User: Which surface does this nanobody cover on its target, the FAD assembly factor SdhE from Alphaproteobacteria?

Target: MTVIPDSPDVVLRPKQKAVLFRAMRRTMSEVERIMQRFIAQELVHMDDVACDRFSELLNQSDADLWDWLTGIKTPPVSVNREDLHRLERYRRE

Starting nanobody: DVQLVESGGGLVQPGGSLRLSCAASESTLSGKLVAWYRQGPGEQRELVAVILSLNAKLYADSVKGRFTISRDNAKNMVYLLMSNLRPEDTAVYYCNRDGETPWGQGTQVTVSS

Structure prediction before any mutation:
Amino acid sequence: MTVIPDSPDVVLRPKQKAVLFRAMRRTMSEVERIMQRFIAQELVHMDDVACDRFSELLNQSDADLWDWLTGIKTPPVSVNREDLHRLERYRRE
Amino acid sequence: DVQLVESGGGLVQPGGSLRLSCAASESTLSGKLVAWYRQGPGEQRELVAVILSLNAKLYADSVKGRFTISRDNAKNMVYLLMSNLRPEDTAVYYCNRDGETPWGQGTQVTVSS
Repeated sequence: MTVIPDSPDVVLRPKQKAVLFRAMRRTMSEVERIMQRFIAQELVHMDDVACDRFSELLNQSDADLWDWLTGIKTPPVSVNREDLHRLERYRRE
Repeated sequence: DVQLVESGGGLVQPGGSLRLSCAASESTLSGKLVAWYRQGPGEQRELVAVILSLNAKLYADSVKGRFTISRDNAKNMVYLLMSNLRPEDTAVYYCNRDGETPWGQGTQVTVSS
């Protein structure tokens, strides 16, 4: 008898859900698209530490995020440069 | 850039069900973040449900347990199955891929006796 695997959908953990909800609530179209492209590919693989770090980016204004992603401004030391770099990779269309 | 077409709306009694469809003709929905939003009369557009890779999902609290988002990659379709519909679910429903513009025309859902 062949058991057909019931591959359940990935269930997002509470911190992943919080990241997703915050990423969906952007006010600037360019930032929203970058966030959603990143989330589409990365969120399911993020552990709770990664979610906490990324949430600090989600707390920033869209104007600041855009300036950092485009290189117009240097992000403050409190902003994780590796997370910004990962996000920046999704800026290109 | 991505043109999505919503369909499946209609008039339904409270407690009824509808399945909405989100179709793309020139681009793939597979592997993308697809979200359903709705906009009721005089209201702002609000998030209803999201599906992303590995069929991970998020629902607004107001629809959790009643609506199911799903994806059929072979047909390049995303669906929103709406059950136990209430008058407050009345709205134009829109789907969107990765936050891209332009938005489609939406599909009207009306829940009324």

Advisor: It covers a helical face, with hydrophobic target residues L20, F21, M24, I39, A40, L43 and V44 bordered by polar K17, R33, Q36, R37 and Q41. Beside it runs a target loop carrying D9, V10 and L12. Numbering is sequential along each chain, not an antibody scheme. Every structure and change in binding here is a prediction, not a measurement.

User: Each candidate is compared with the parent sequence, the best so far. Which direction does binding move with L52F?

Advisor: Sharply downward, by prediction. In CDR2, binder L52 sits against target L20, I39, A40 and L43. With phenylalanine, no reliable complex emerges, suggesting that the ring is too bulky for this hydrophobic patch.

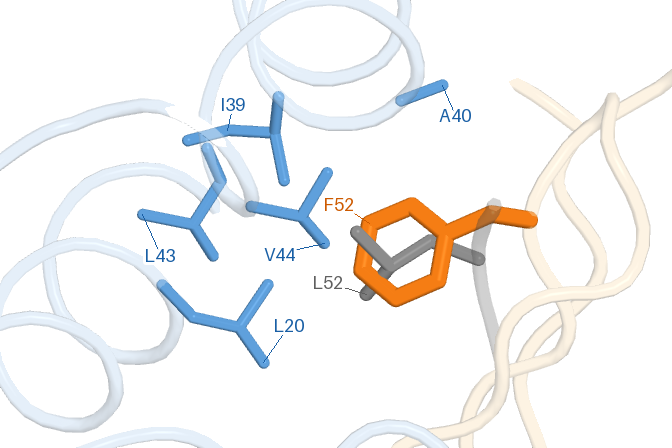
L52F beside target L20, I39, A40, L43 and V44, with the old side chain gray, the new one orange and target residues blue. Here and below, any dashes link polar atoms that lie close in one sampled model; the description keeps to bonds found in a majority of the models.

User: What verdict would you give L58Y?

Advisor: Favourable; predicted binding goes up, and this becomes the parent sequence. In CDR2, leucine meets target K17, L20 and F21, while tyrosine keeps K17 and L20. Binder S53 gains a backbone hydrogen bond to target A40, and binder A56 leaves target V10. A ring with a polar tip may suit this boundary between lysine and hydrophobic surface.

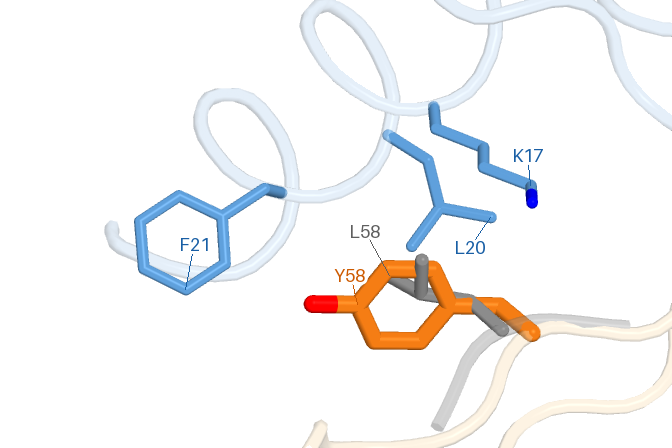
L58Y with target K17, L20 and F21.

User: Is L54G a gain, a loss or neutral?

Advisor: A large predicted loss. Binder L54, in CDR2, bridges target V10 in the loop and V44 in the helix. Glycine holds no lasting contact, so the missing hydrophobic side chain probably matters, as may the looser backbone.

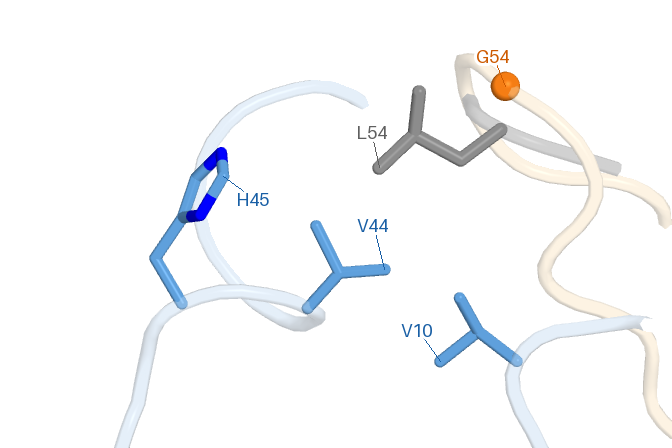
L54G with target V10, V44 and H45.

User: Is K57Y a stronger binder than the parent sequence, or a weaker one?

Advisor: A weaker one, as modelled. This CDR2 lysine only grazes target V10 and L12. Tyrosine rests on target D9, and binder A56 regains target V10. Losing a positive charge near D9 may cost more than that packing returns, though the salt bridge from the starting design is already absent in the parent sequence.

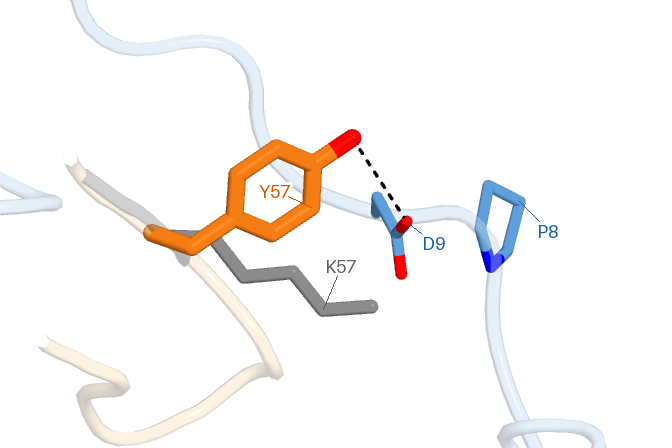
K57Y with target P8 and D9.

User: Which way does binding go with Y58L/G99A?

Advisor: Downward, in the prediction. Binder L58 again meets target K17, L20 and F21. In CDR3, A99 keeps glycine's backbone hydrogen bond to target Q36 and adds packing on E32, R33 and Q36. Undoing the helpful tyrosine could explain the decline, so alanine's own effect is unclear.

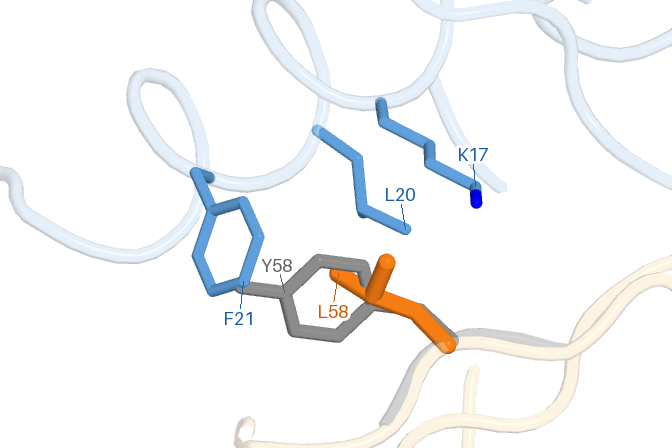
Y58L with target K17, L20 and F21.

User: What is the verdict on D98S?

Advisor: Very unfavourable; computed binding falls steeply. Binder D98 in CDR3 lies against target R37, whereas serine merely brushes R33, Q36 and R37. A negative side chain likely suits this arginine-rich edge.

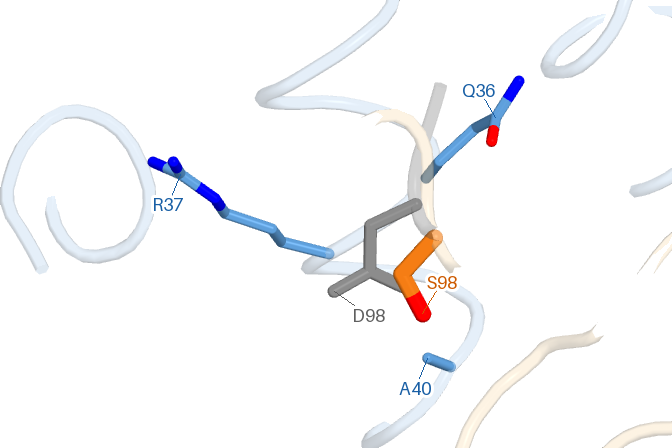
D98S with target Q36, R37 and A40.

User: Label N55I as gain, loss or neutral.

Advisor: Loss, and a large one by prediction. In the parent sequence, this CDR2 asparagine only skims target V10, and the isoleucine candidate has no dependable placement. So light a contact does not explain the drop; perhaps the binder's loop cannot accommodate a branched residue here.

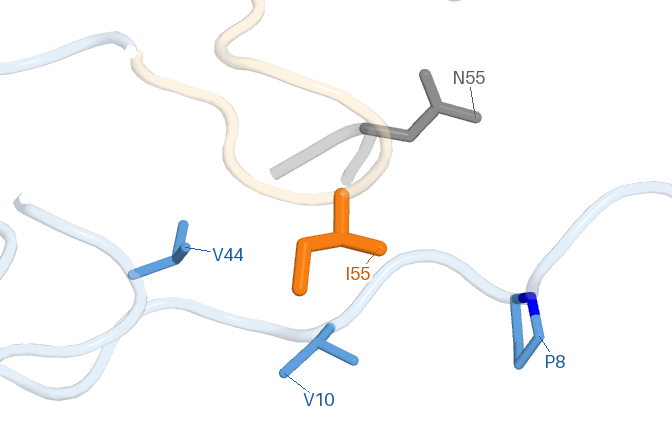
N55I with target P8, V10 and V44.

User: Does L33M make a stronger binder or a weaker one?

Advisor: A weaker one is predicted. In CDR1, leucine fits against target M24, Q36, I39 and A40, and methionine misses I39. Binder G31 and S53 lose backbone hydrogen bonds to target Q41 and A40, respectively. Binder Y37 gains a hydrogen bond to target Q36, and binder L52 trades target L43 for L12 and V44. The longer chain seems to unsettle the fit.

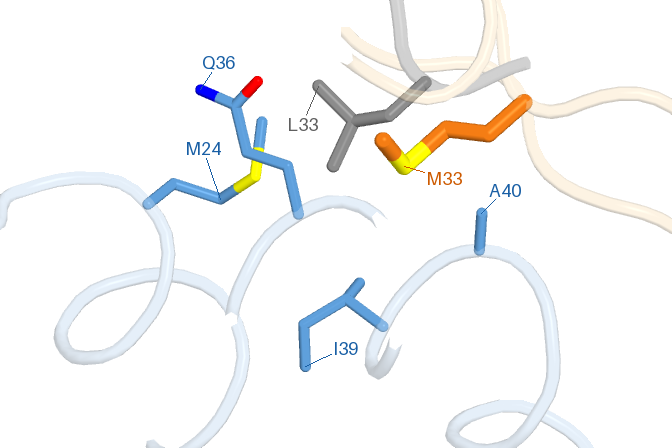
L33M with target M24, Q36, I39 and A40.

User: Where does binding move with L33G?

Advisor: Far downward, by prediction. Glycine removes the side chain that meets target M24, Q36, I39 and A40, and no convincing complex forms. The leucine appears to be an anchor.

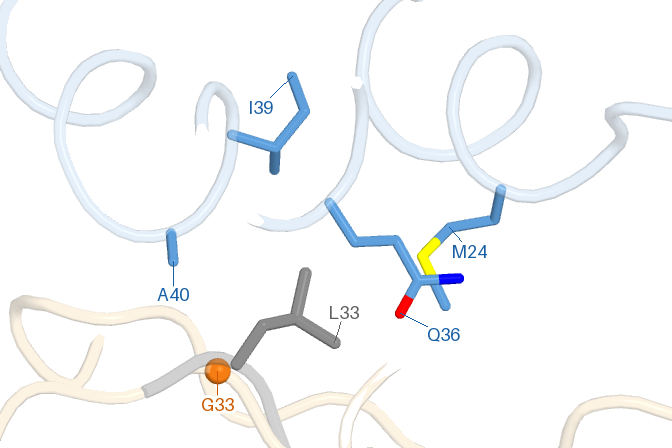
L33G laid onto the parent sequence's pose, with target M24, Q36, I39 and A40.

User: How would you judge K32Y/E100Y?

Advisor: Unfavourable; expected binding goes down. In CDR1, K32 skims target A40, and tyrosine only skims R37 and A40. In CDR3, Y100 rests on target R33, which glutamate hardly reaches. Binder D98 gains a salt bridge to target R37 and binder K57 meets target D9, but binder R97 nears the like-charged R37 and binder L54 leaves target V10. Neither substitution can be blamed alone.

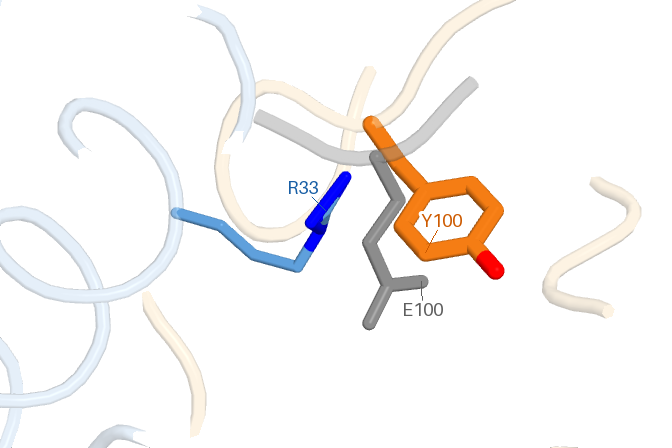
E100Y with target R33.

User: Gain, loss or neutral for S53I/L54M?

Advisor: A predicted gain, and both enter the parent sequence. In CDR2, position 53 exchanges serine's hydrogen bonds to target A40 for isoleucine packing on V44. M54 gives up target V44, keeps V10, reaches S7 and makes a backbone hydrogen bond with V10. Binder A56 also regains V10. The pair may cover helix and loop better than leucine alone, but their contributions cannot be separated.

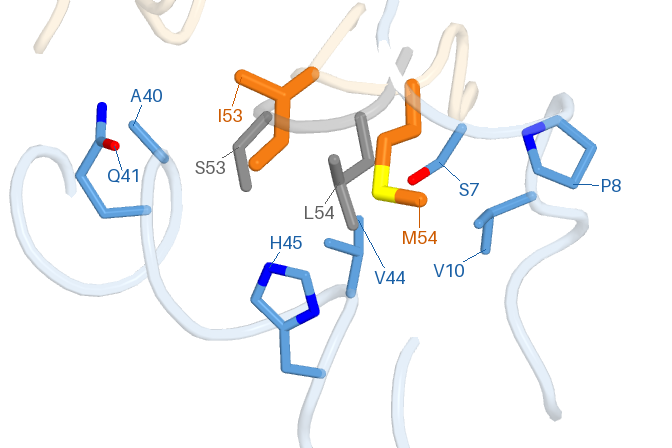
S53I/L54M with target S7, P8, V10, A40, Q41, V44 and H45.

User: Which better describes G99L, stronger or weaker?

Advisor: Much weaker, as computed. Leucine contacts target E32 and Q36 but loses glycine's backbone hydrogen bond to Q36. Binder G31 loses its bond to target Q41, while binder L33 and D98 slip off target Q36 and R37, respectively. A new salt bridge from binder E100 to R37 does not compensate. The bulk probably pushes the surfaces apart.

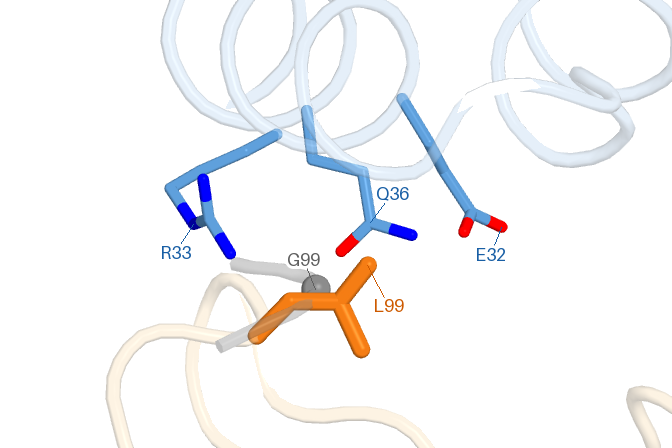
G99L with target E32, R33 and Q36.

User: Which direction does K32H take binding?

Advisor: Nowhere; the prediction stays about flat, and the parent sequence stands. Lysine and histidine both just graze target A40, so this side chain appears peripheral.

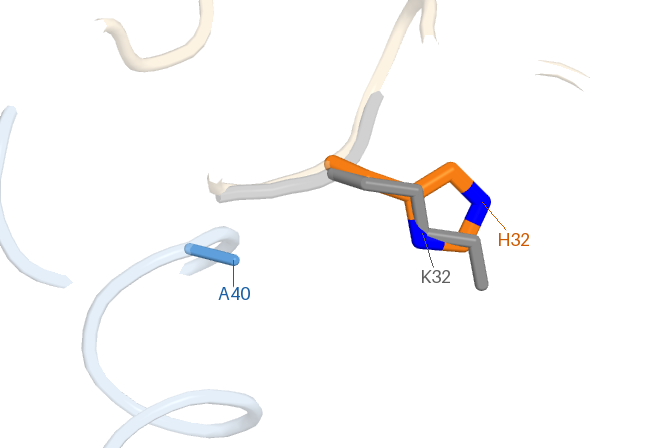
K32H with target A40.

User: What verdict does G31V/A35V get?

Advisor: Strongly unfavourable for predicted binding. In CDR1, the G31 backbone hydrogen-bonds to target Q41, and A35 lightly meets target M24. With both valines, the nanobody cannot be placed reliably. Either could distort or crowd its surroundings, and the pair leaves open which does.

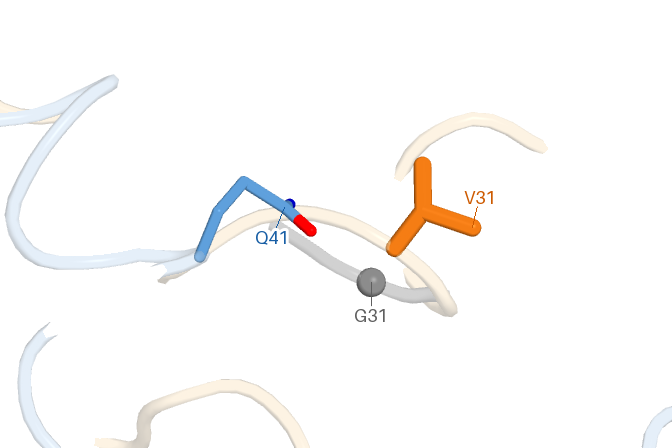
G31V laid onto the parent sequence's pose, with target Q41.

User: Which label fits L52I: gain, loss or neutral?

Advisor: Gain, by prediction, and it joins the parent sequence. Leucine here contacts target L20 and I39, while isoleucine settles on A40, L43 and V44. Their size is the same, so branching nearer the backbone probably fits this patch better. Together with phenylalanine, this points to shape mattering more than added bulk.

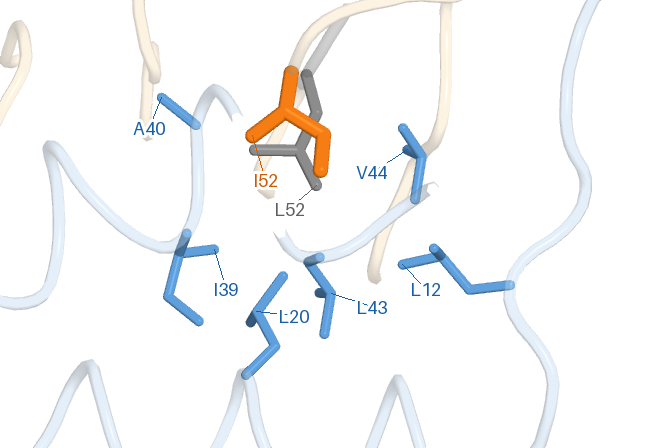
L52I with target L12, L20, I39, A40, L43 and V44.

User: On this parent sequence, is K32H stronger or weaker?

Advisor: Neither; it is predicted to bind about equally, and lysine stays. Again, both residues make only glancing contact with target A40.

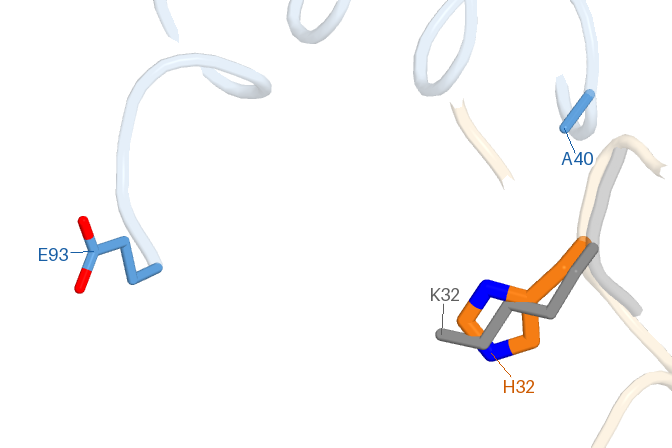
K32H with target A40 and E93.

User: Which way does L33N move binding?

Advisor: Steeply downward, in the model. Leucine's packing on target M24, Q36, I39 and A40 gives way to an uncertain placement. Asparagine is close in size but polar, which probably suits this mostly hydrophobic site poorly.

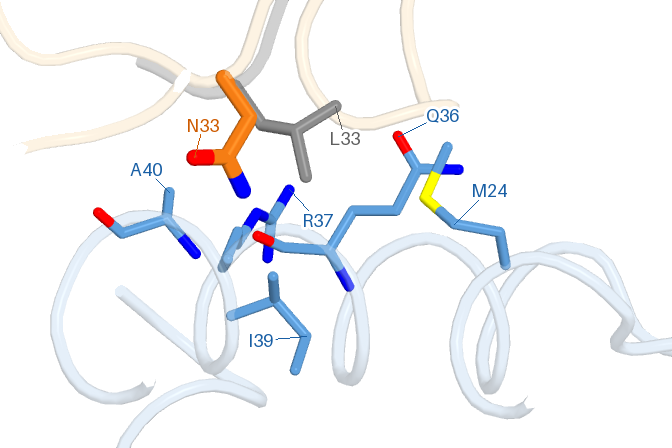
L33N laid onto the parent sequence's pose, with target M24, Q36, R37, I39 and A40.

User: What verdict would you give N55D/Y58G?

Advisor: Unfavourable; predicted binding goes down. Binder N55 now hydrogen-bonds to target D9, and aspartate stays against it but swaps that bond for facing negative charges. Y58 covers target K17, L20 and F21 in this parent sequence, while glycine scarcely reaches L20 and F21. Binder L47 and I53 pick up target F21 and A40, respectively. Both repulsion and lost packing could contribute.

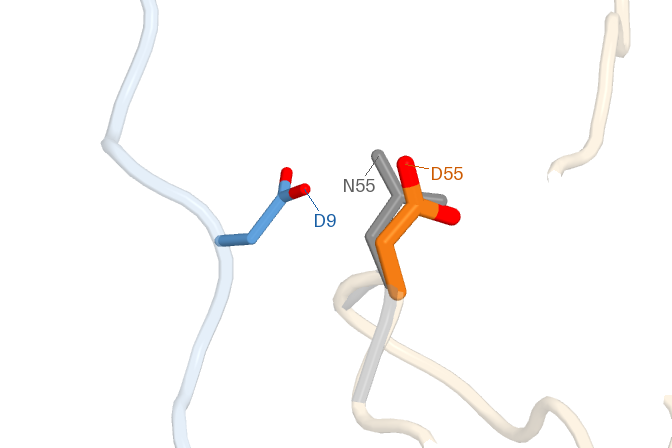
N55D with target D9.

User: Which design comes out best overall?

Advisor: The one carrying L52I/S53I/L54M/L58Y, all in CDR2. It has a confidently modelled interface and is predicted to bind far better than the start.

Final nanobody: DVQLVESGGGLVQPGGSLRLSCAASESTLSGKLVAWYRQGPGEQRELVAVIIIMNAKYYADSVKGRFTISRDNAKNMVYLLMSNLRPEDTAVYYCNRDGETPWGQGTQVTVSS

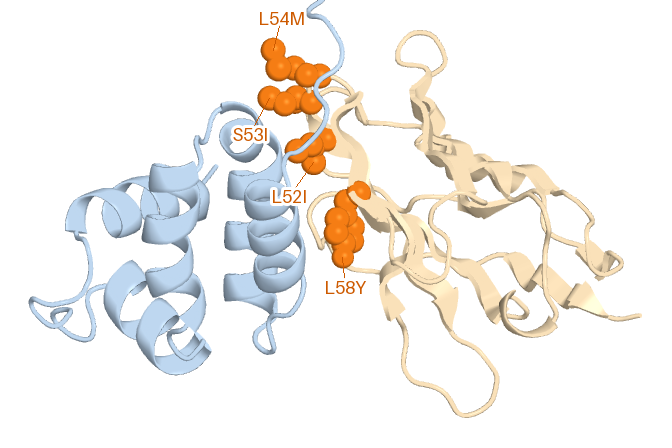
The final complex, with the target pale blue, the binder pale orange and side chains that differ from the start as orange spheres.

User: What does this target want from a binder?

Advisor: The predictions favour well-fitted, medium-sized hydrophobic side chains at the centre: binder L33 against target M24, Q36, I39 and A40, and binder I52 against target A40, L43 and V44. Binder I53 and M54, supported as a pair, extend coverage to target V44 and V10, while binder Y58 lays a ring over target K17, L20 and F21.

Around that core, they favour binder N55 by target D9, an acidic binder D98 by target R37, and lysine over tyrosine at binder position 57. Binder G31 and G99 bring backbone hydrogen bonds to target Q41 and Q36, though the case for G31 rests on a double substitution. Binder position 32 accepts lysine or histidine.

On the binder, they argue against phenylalanine at 52, glycine at 54, isoleucine at 55, serine at 98, leucine at 99, and a longer, polar or absent side chain at 33. More tentatively, they discourage a negative charge facing target D9.